Researcher: The target is a MoaD/ThiS family protein from Thermoprotei.

Target sequence: MSPRPVVVEVRGRRGDYHVATLLKWLEELREFLEEELGRRLEVRFVEEDVEYPLLLVDGKLIFEGLPGEEGYLIELIRSSAEG

Starting binder: DNSGKPLTPKQRKRVIYKLKALRYKVKKKSPEGAAAAQETIDRLEAIAADEESGITAGEMFGLARALLEILRPYMDPERYEETLAAFRRALSAQ

This is the structural model for those sequences.
Amino acid sequence: MSPRPVVVEVRGRRGDYHVATLLKWLEELREFLEEELGRRLEVRFVEEDVEYPLLLVDGKLIFEGLPGEEGYLIELIRSSAEG
Amino acid sequence: DNSGKPLTPKQRKRVIYKLKALRYKVKKKSPEGAAAAQETIDRLEAIAADEESGITAGEMFGLARALLEILRPYMDPERYEETLAAFRRALSAQ
């Protein structure tokens, strides 16, 4: 049975620099995270009029804003996806 | 056997992201460990990012082992061994 992908969703305003940075980081981290999790990563953007971007993993909000370092983003996704 | 070959771009990314994750995890569990390892982690990230260096997978693994020796007093033995194995896998040929 193929495992379900980990769905990582960024919600925010189109043109927001933090949204763009999050999406760029997630694309750069895709292969690494897929190897770490043993699951495919699906990255989605949903335009929403919020002051700070929202980061969701499998539909659950895990962070607001831009994590202060890439290692933090990695661990946010890993800990949420694993359980 | 690829231990004597320069790091590939893929291996460089794996090592860099492993170091970033390790920095965060150590900082969360042990401020003392984070302080002890900070300069070494910074240096290893720079080395892994320097495509001109010609550093081999074996040399990079040796540096990762040296980092983990600094961190050993601040890590559970099981966590230490898991982290070492993860660096070994990150530097394997694929």
């Amino acid at each position: 049975m193929s495992p379900r992908p980990v769905v990582v969703e960024v919600r925010g305003r189109r043109g927001d620099y933090h949204v763009a940075t999050l999406l760029k980081w997630l694309e750069e981290l895709r292969e690494f995270l897929e190897e770490e999790l043993g699951r495919r990563l699906e990255v989605r953007f949903v335009e929403e009029d919020v002051e700070y971007p929202l980061l969701l993993v499998d539909g659950k909000l895990i962070f607001e804003g831009l994590p202060g370092e890439e290692g933090y983003l990695i661990e946010l996704i890993r800990s949420s996806a694993e359980g | 056997d690829n231990s004597g070959k320069p790091l590939t771009p893929k291996q460089r990314k794996r090592v860099i992201y492993k170091l970033k994750a390790l920095r965060y995890k150590v900082k969360k569990k042990s401020p003392e460990g984070a302080a002890a390892a900070q300069e070494t982690i910074d240096r290893l990230e720079a080395i892994a990012a320097d495509e001109e260096s010609g550093i081999t997978a074996g040399e990079m693994f040796g540096l990762a082992r040296a980092l983990l020796e600094i961190l050993r007093p601040y890590m559970d033995p099981e966590r230490y061994e898991e982290t070492l194995a993860a660096f070994r896998r990150a530097l394997s040929a694929q």

Modeller: All structures and outcomes here are computed predictions, not measurements.

Researcher: Does changing the binder's Y to F at position 24 improve on the starting design?

Modeller: No, predicted binding is on par. F24 lies against target G71, Y72 and E75 just as tyrosine does, so the hydroxyl seems dispensable. The starting design remains our template, the best so far.

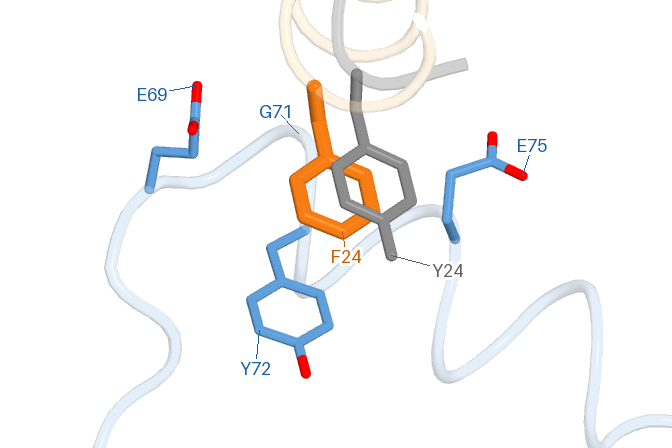
Y to F at position 24 near target G71, Y72 and E75, with the old side chain gray, the new one orange and target residues blue. Throughout, dashed lines are the polar contacts of just the one model drawn; only those that persist from model to model count as bonds in the text.

Researcher: Summarise the effect of K to R at position 27.

Modeller: Predicted binding is enhanced, and this candidate becomes the template. Either residue forms a salt bridge from the first helix to E69, in a target loop. Arginine's broader charged group may meet the carboxylate more easily.

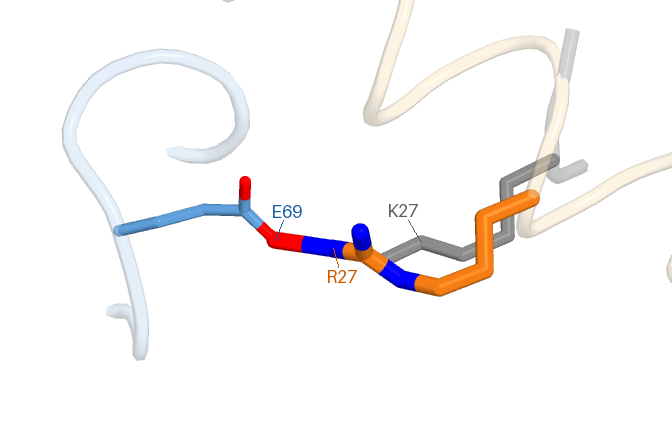
K to R at position 27, with target E69.

Researcher: Say we introduce R to W at position 14 and Y to V at position 24. Gain, loss or no real change?

Modeller: A predicted gain, and both carry forward. Position 14 trades its salt bridge to target E35 for packing against F32 and a hydrogen bond to E36. The smaller V24 still touches target E69, G71, Y72 and E75. Covering F32 with a large ring may help, but neither mutation is isolated.

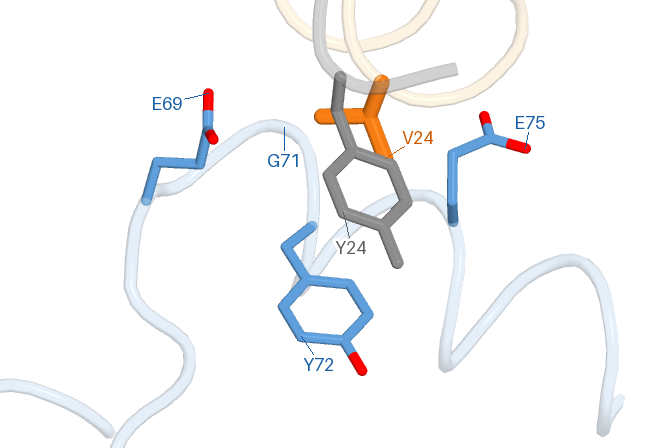
Y to V at position 24, with target E69, G71, Y72 and E75.

Researcher: Do K to A at position 18 and A to F at position 21 cost affinity?

Modeller: Yes, a large loss is predicted. Alanine gives up K18's salt bridge to target E36 and most of its contact with F32. F21 reaches target R78, but binder Y17 loses target I74, perhaps because the added bulk shifts the helix.

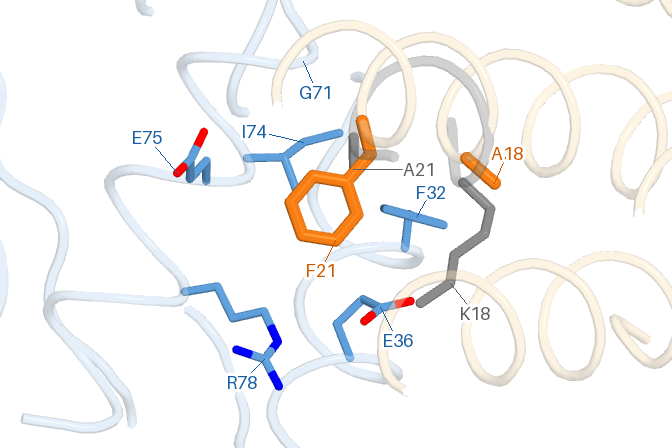
K to A at position 18 and A to F at position 21, with target F32, E36, I74, E75 and R78.

Researcher: Is K to A at position 18 alone expected to keep, gain or lose binding?

Modeller: It is expected to lose a great deal, and no reliable bound arrangement emerges. Although K18 sits near the like-charged target R78, removing it presumably leaves F32 and E36 poorly covered.

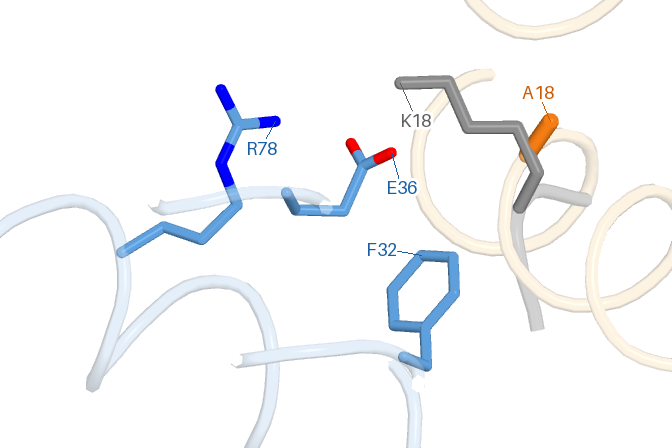
K to A at position 18, overlaid on the template's pose, with target F32, E36 and R78.

Researcher: Does K to A at position 18 with A to M at position 86 outperform the template?

Modeller: Yes, by a wide predicted margin, making it the new template. A86, on the fourth helix, has no lasting target contact, whereas M86 nestles against F32, E36 and R78, the very residues K18 sat among. Since A18 alone fares badly, methionine makes the difference, probably by filling the vacated space without a positive charge beside R78. Whether it needs A18 is untested.

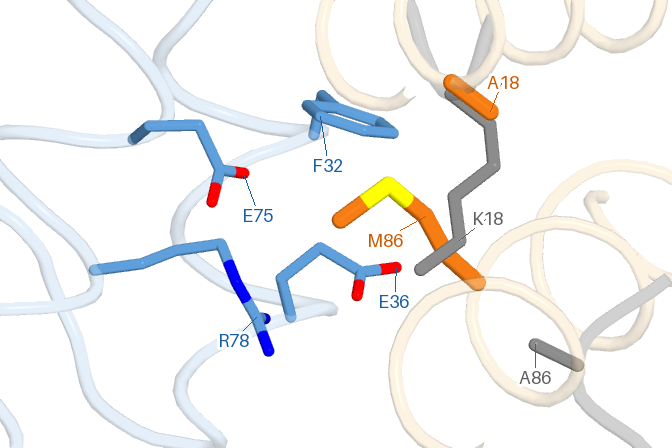
K to A at position 18 and A to M at position 86, with target F32, E36 and R78.

Researcher: What follows from E to D at position 52?

Modeller: Predicted binding is essentially unaltered, so the template stays. Neither acid engages the target from this binder loop.

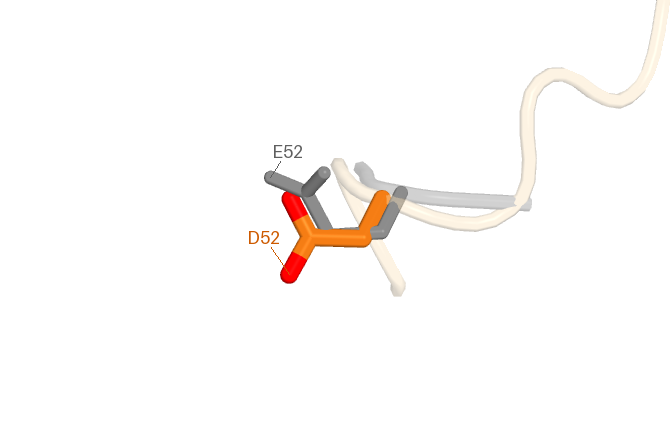
E to D at position 52, with no target residue close enough to draw.

Researcher: Suppose we make Y to F at position 17 and A to S at position 37. Which way does binding go?

Modeller: No real change is predicted. F17 cannot make tyrosine's hydrogen bond to the backbone of target E28, but its ring still rests on L29, F32 and I74. Position 37, in the second helix, stays clear of the target.

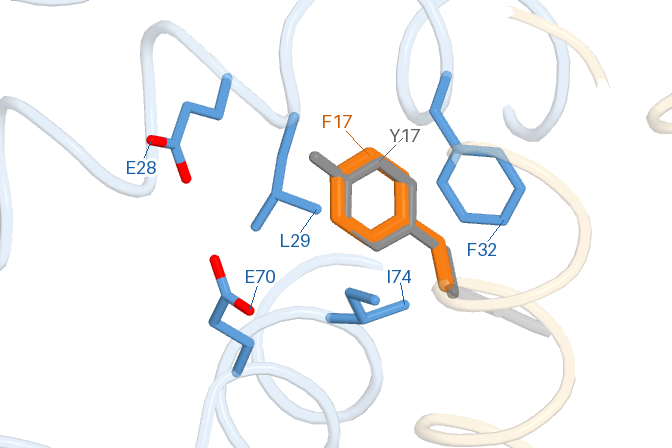
Y to F at position 17, with target E28, L29, F32 and I74.

Researcher: Is affinity lost with R to Q at position 23 and E to D at position 82?

Modeller: Yes, heavily in the prediction, which finds no convincing pose. In the template, R23 only grazes target E69, while binder E82 forms a salt bridge with target R78 despite lying near the target's E75 and E82. Aspartate may be too short for that bridge, though either mutation could be responsible.

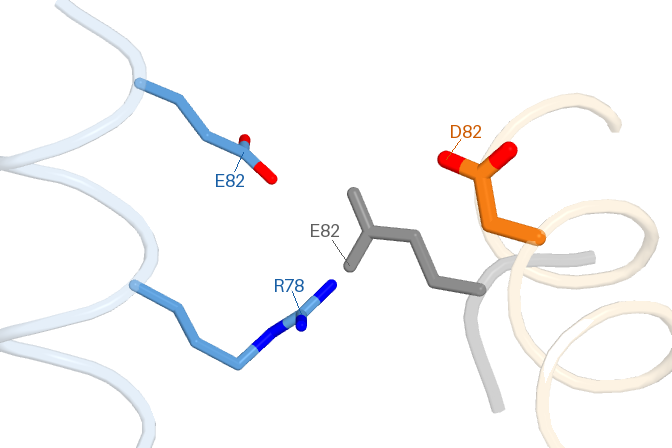
E to D at binder position 82, overlaid on the template's pose, with target R78 and E82.

Researcher: What is expected of Y to F at position 17 with L to I at position 44?

Modeller: A large predicted loss. F17 keeps target L29 and F32 but loses E28 and I74, and binder W14 leaves target E31 and E35. Position 44 has no steady target contact, so any effect from it would be indirect.

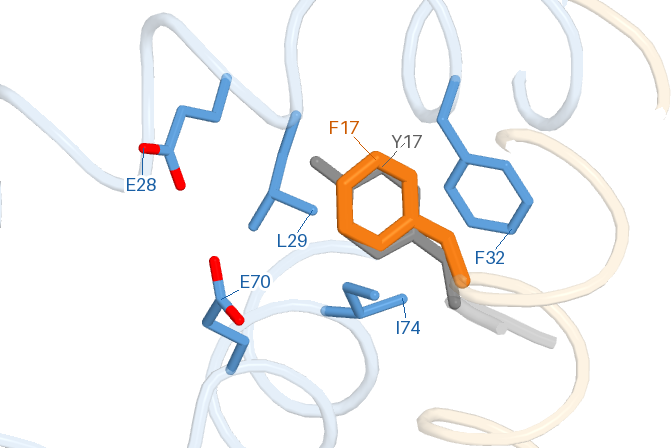
Y to F at position 17, with target E28, L29, F32 and I74.

Researcher: Does Y to F at position 17 by itself beat the template?

Modeller: No, the two are computed to be level. The ring touches target E28, L29, F32 and I74, and the hydrogen bond appears expendable. That implicates I44 in the previous candidate, perhaps because its branching disturbs the binder's second helix.

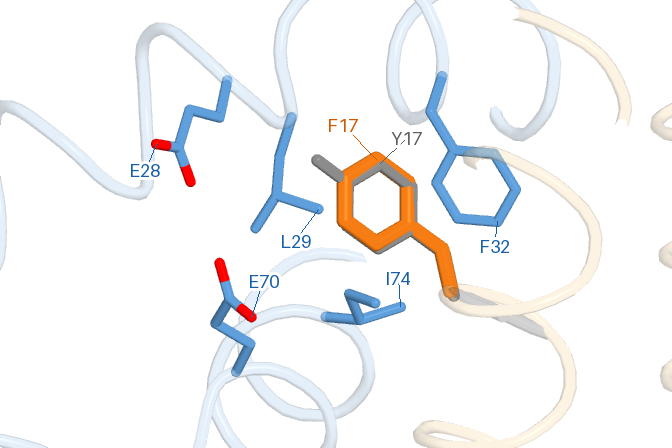
Y to F at position 17 alone, with target E28, L29, F32 and I74.

Researcher: Sum up K to H at position 10 with E to R at position 82.

Modeller: Predicted binding is sharply reduced. H10 merely brushes target E31, where lysine makes a salt bridge. R82 loses the bridge to target R78, whose charge it now shares, and finds no other partner. Either lost pairing could matter.

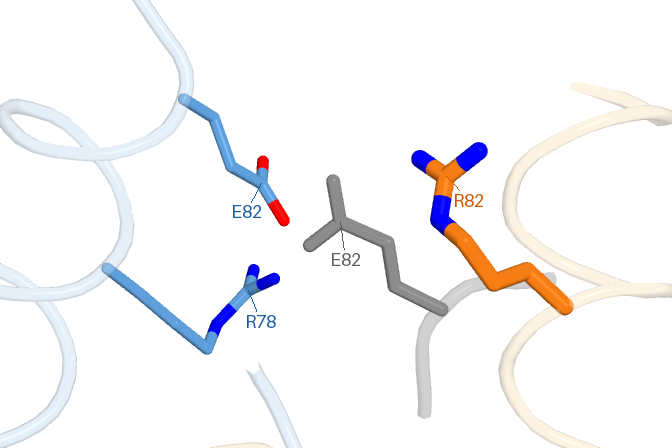
E to R at binder position 82, with target R78 and E82.

Researcher: Say we combine E to D at position 82 with R to H at position 89. Gain, loss or neither?

Modeller: A large loss is predicted. D82 scarcely reaches target R78. H89, also on the fourth helix, keeps arginine's contact with target E35 but replaces the salt bridge to E36 with a hydrogen bond. Every candidate altering binder E82 has fared badly, though always with another mutation present.

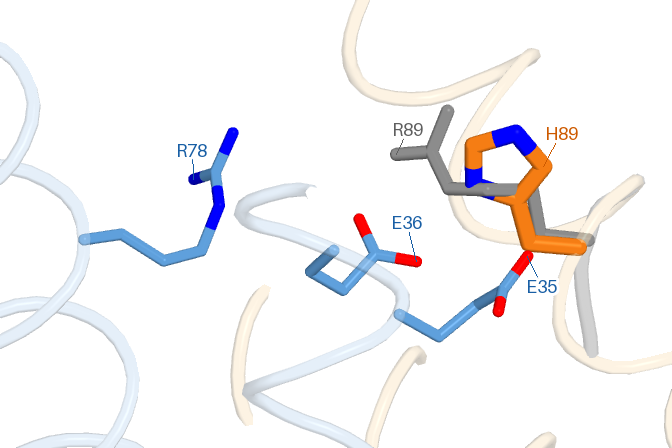
R to H at position 89, with target E35, E36 and R78.

Researcher: Does R to E at position 65 lose affinity?

Modeller: No, predicted affinity is preserved, without a gain. This third-helix position is off the interface with either charge.

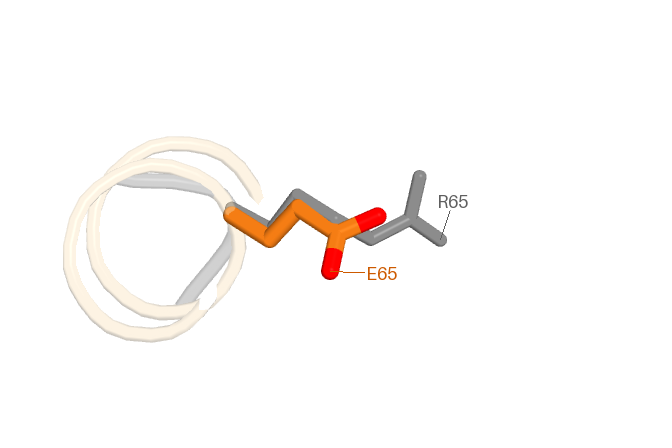
R to E at position 65, with no target residue close enough to draw.

Researcher: Should Y to W at position 17 with V to L at position 24 keep, gain or lose binding?

Modeller: They are expected to lose much of it. Both larger residues keep the same target neighbours, though W17 lacks the hydrogen bond to E28, and binder R27 loses its bridge to target E69. Crowding may displace the helix, but phenylalanine also lacks that hydrogen bond and position 24 held tyrosine earlier, so the contacts leave the cause uncertain.

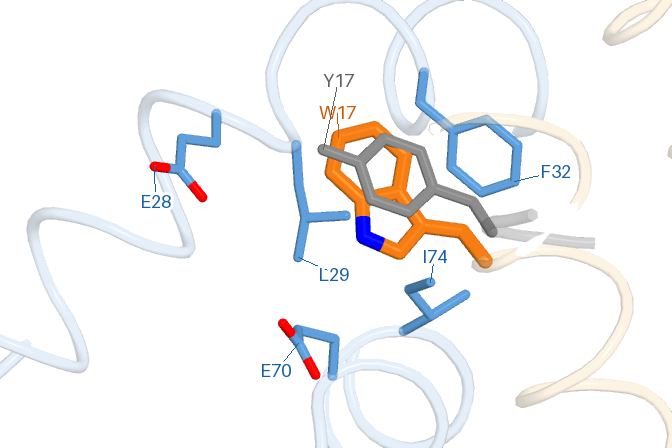
Y to W at position 17, with target E28, L29, F32 and I74.

Researcher: Do Q to R at position 11 and K to R at position 25 outperform the template?

Modeller: No, they are predicted to underperform badly, with no dependable pose. Q11 has no regular target contact, while K25 forms a salt bridge with target E75 close to R78. A bulkier cation might fit poorly there, but R11 cannot be ruled out.

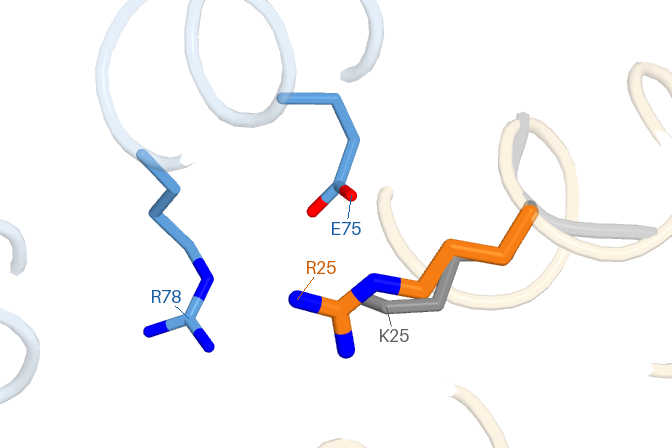
K to R at position 25, overlaid on the template's pose, with target E75 and R78.

Researcher: What is the consequence of R to M at position 89?

Modeller: Predicted binding is about the same, so R89 stays. Methionine gives up the salt bridge to target E36 but packs against F32, E35 and E36, which may compensate. Charge seems optional here, which adds suspicion to D82 in the candidate with H89.

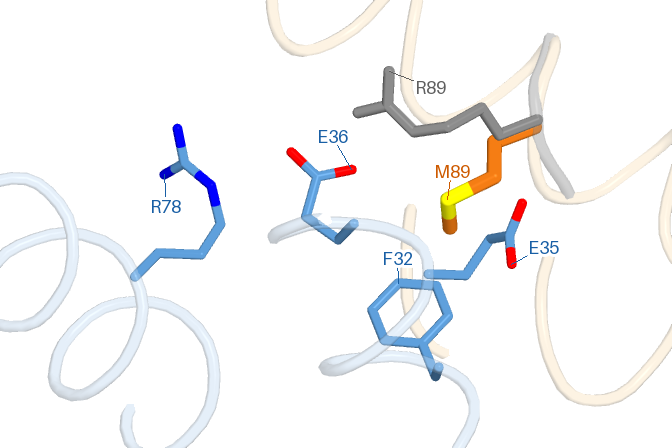
R to M at position 89, with target F32, E35 and E36.

Researcher: Suppose we make A to S at position 21 and V to N at position 24. What happens?

Modeller: A large loss is predicted, and no trustworthy complex forms. In the template, A21 touches target E75 and V24 covers G71, Y72 and E75. Burying polar groups there may cost more in lost hydration than they recover.

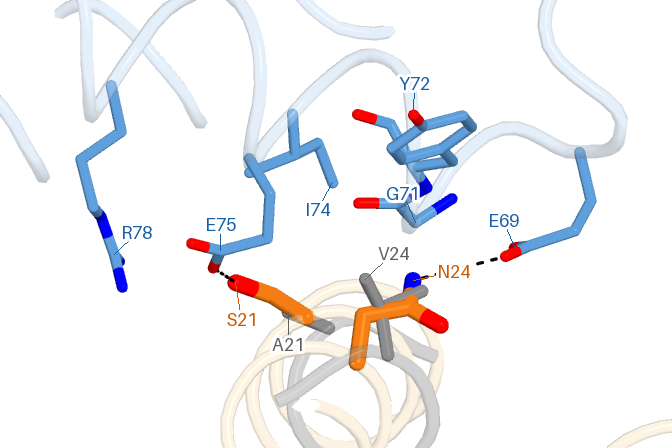
A to S at position 21 and V to N at position 24, with target G71, Y72, I74 and E75.

Researcher: Which design is best overall?

Modeller: The template carrying W14, A18, V24, R27 and M86, which has a confidently modelled interface and is predicted to bind far better than the start.

Final sequence: DNSGKPLTPKQRKWVIYALKALRVKVRKKSPEGAAAAQETIDRLEAIAADEESGITAGEMFGLARALLEILRPYMDPERYEETLAMFRRALSAQ

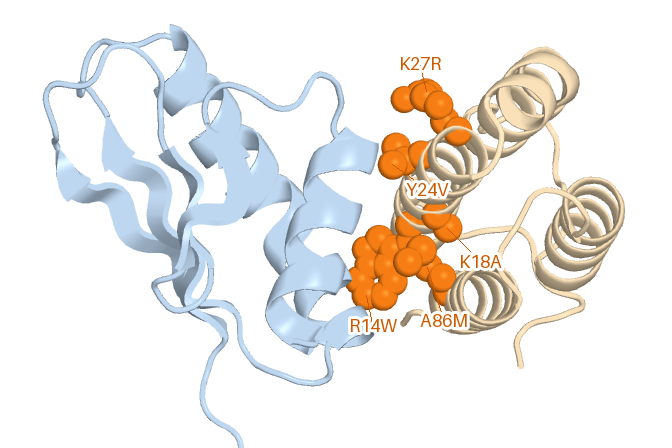
The final complex, with the target pale blue, the binder pale orange and side chains that differ from the start as orange spheres.

Researcher: What does this target want from a binder?

Modeller: The predictions favor nonpolar cover over target L29, F32 and I74, supplied by binder W14, Y or F at position 17, and M86 paired with A18. Small nonpolar A21 and V24 suit the patch around target G71, Y72 and E75. Around these contacts, binder K10, K25, R27 and E82 pair with target E31, E75, E69 and R78, respectively, while position 89 accepts R or M.

The predictions disfavor removing K18 without filling its space. With less certainty, since these mutations come in pairs, they also argue against enlarging 17 and 24 together, bulk at 21, polar residues at 21 and 24, replacing K10, K25 or binder E82, and isoleucine at 44.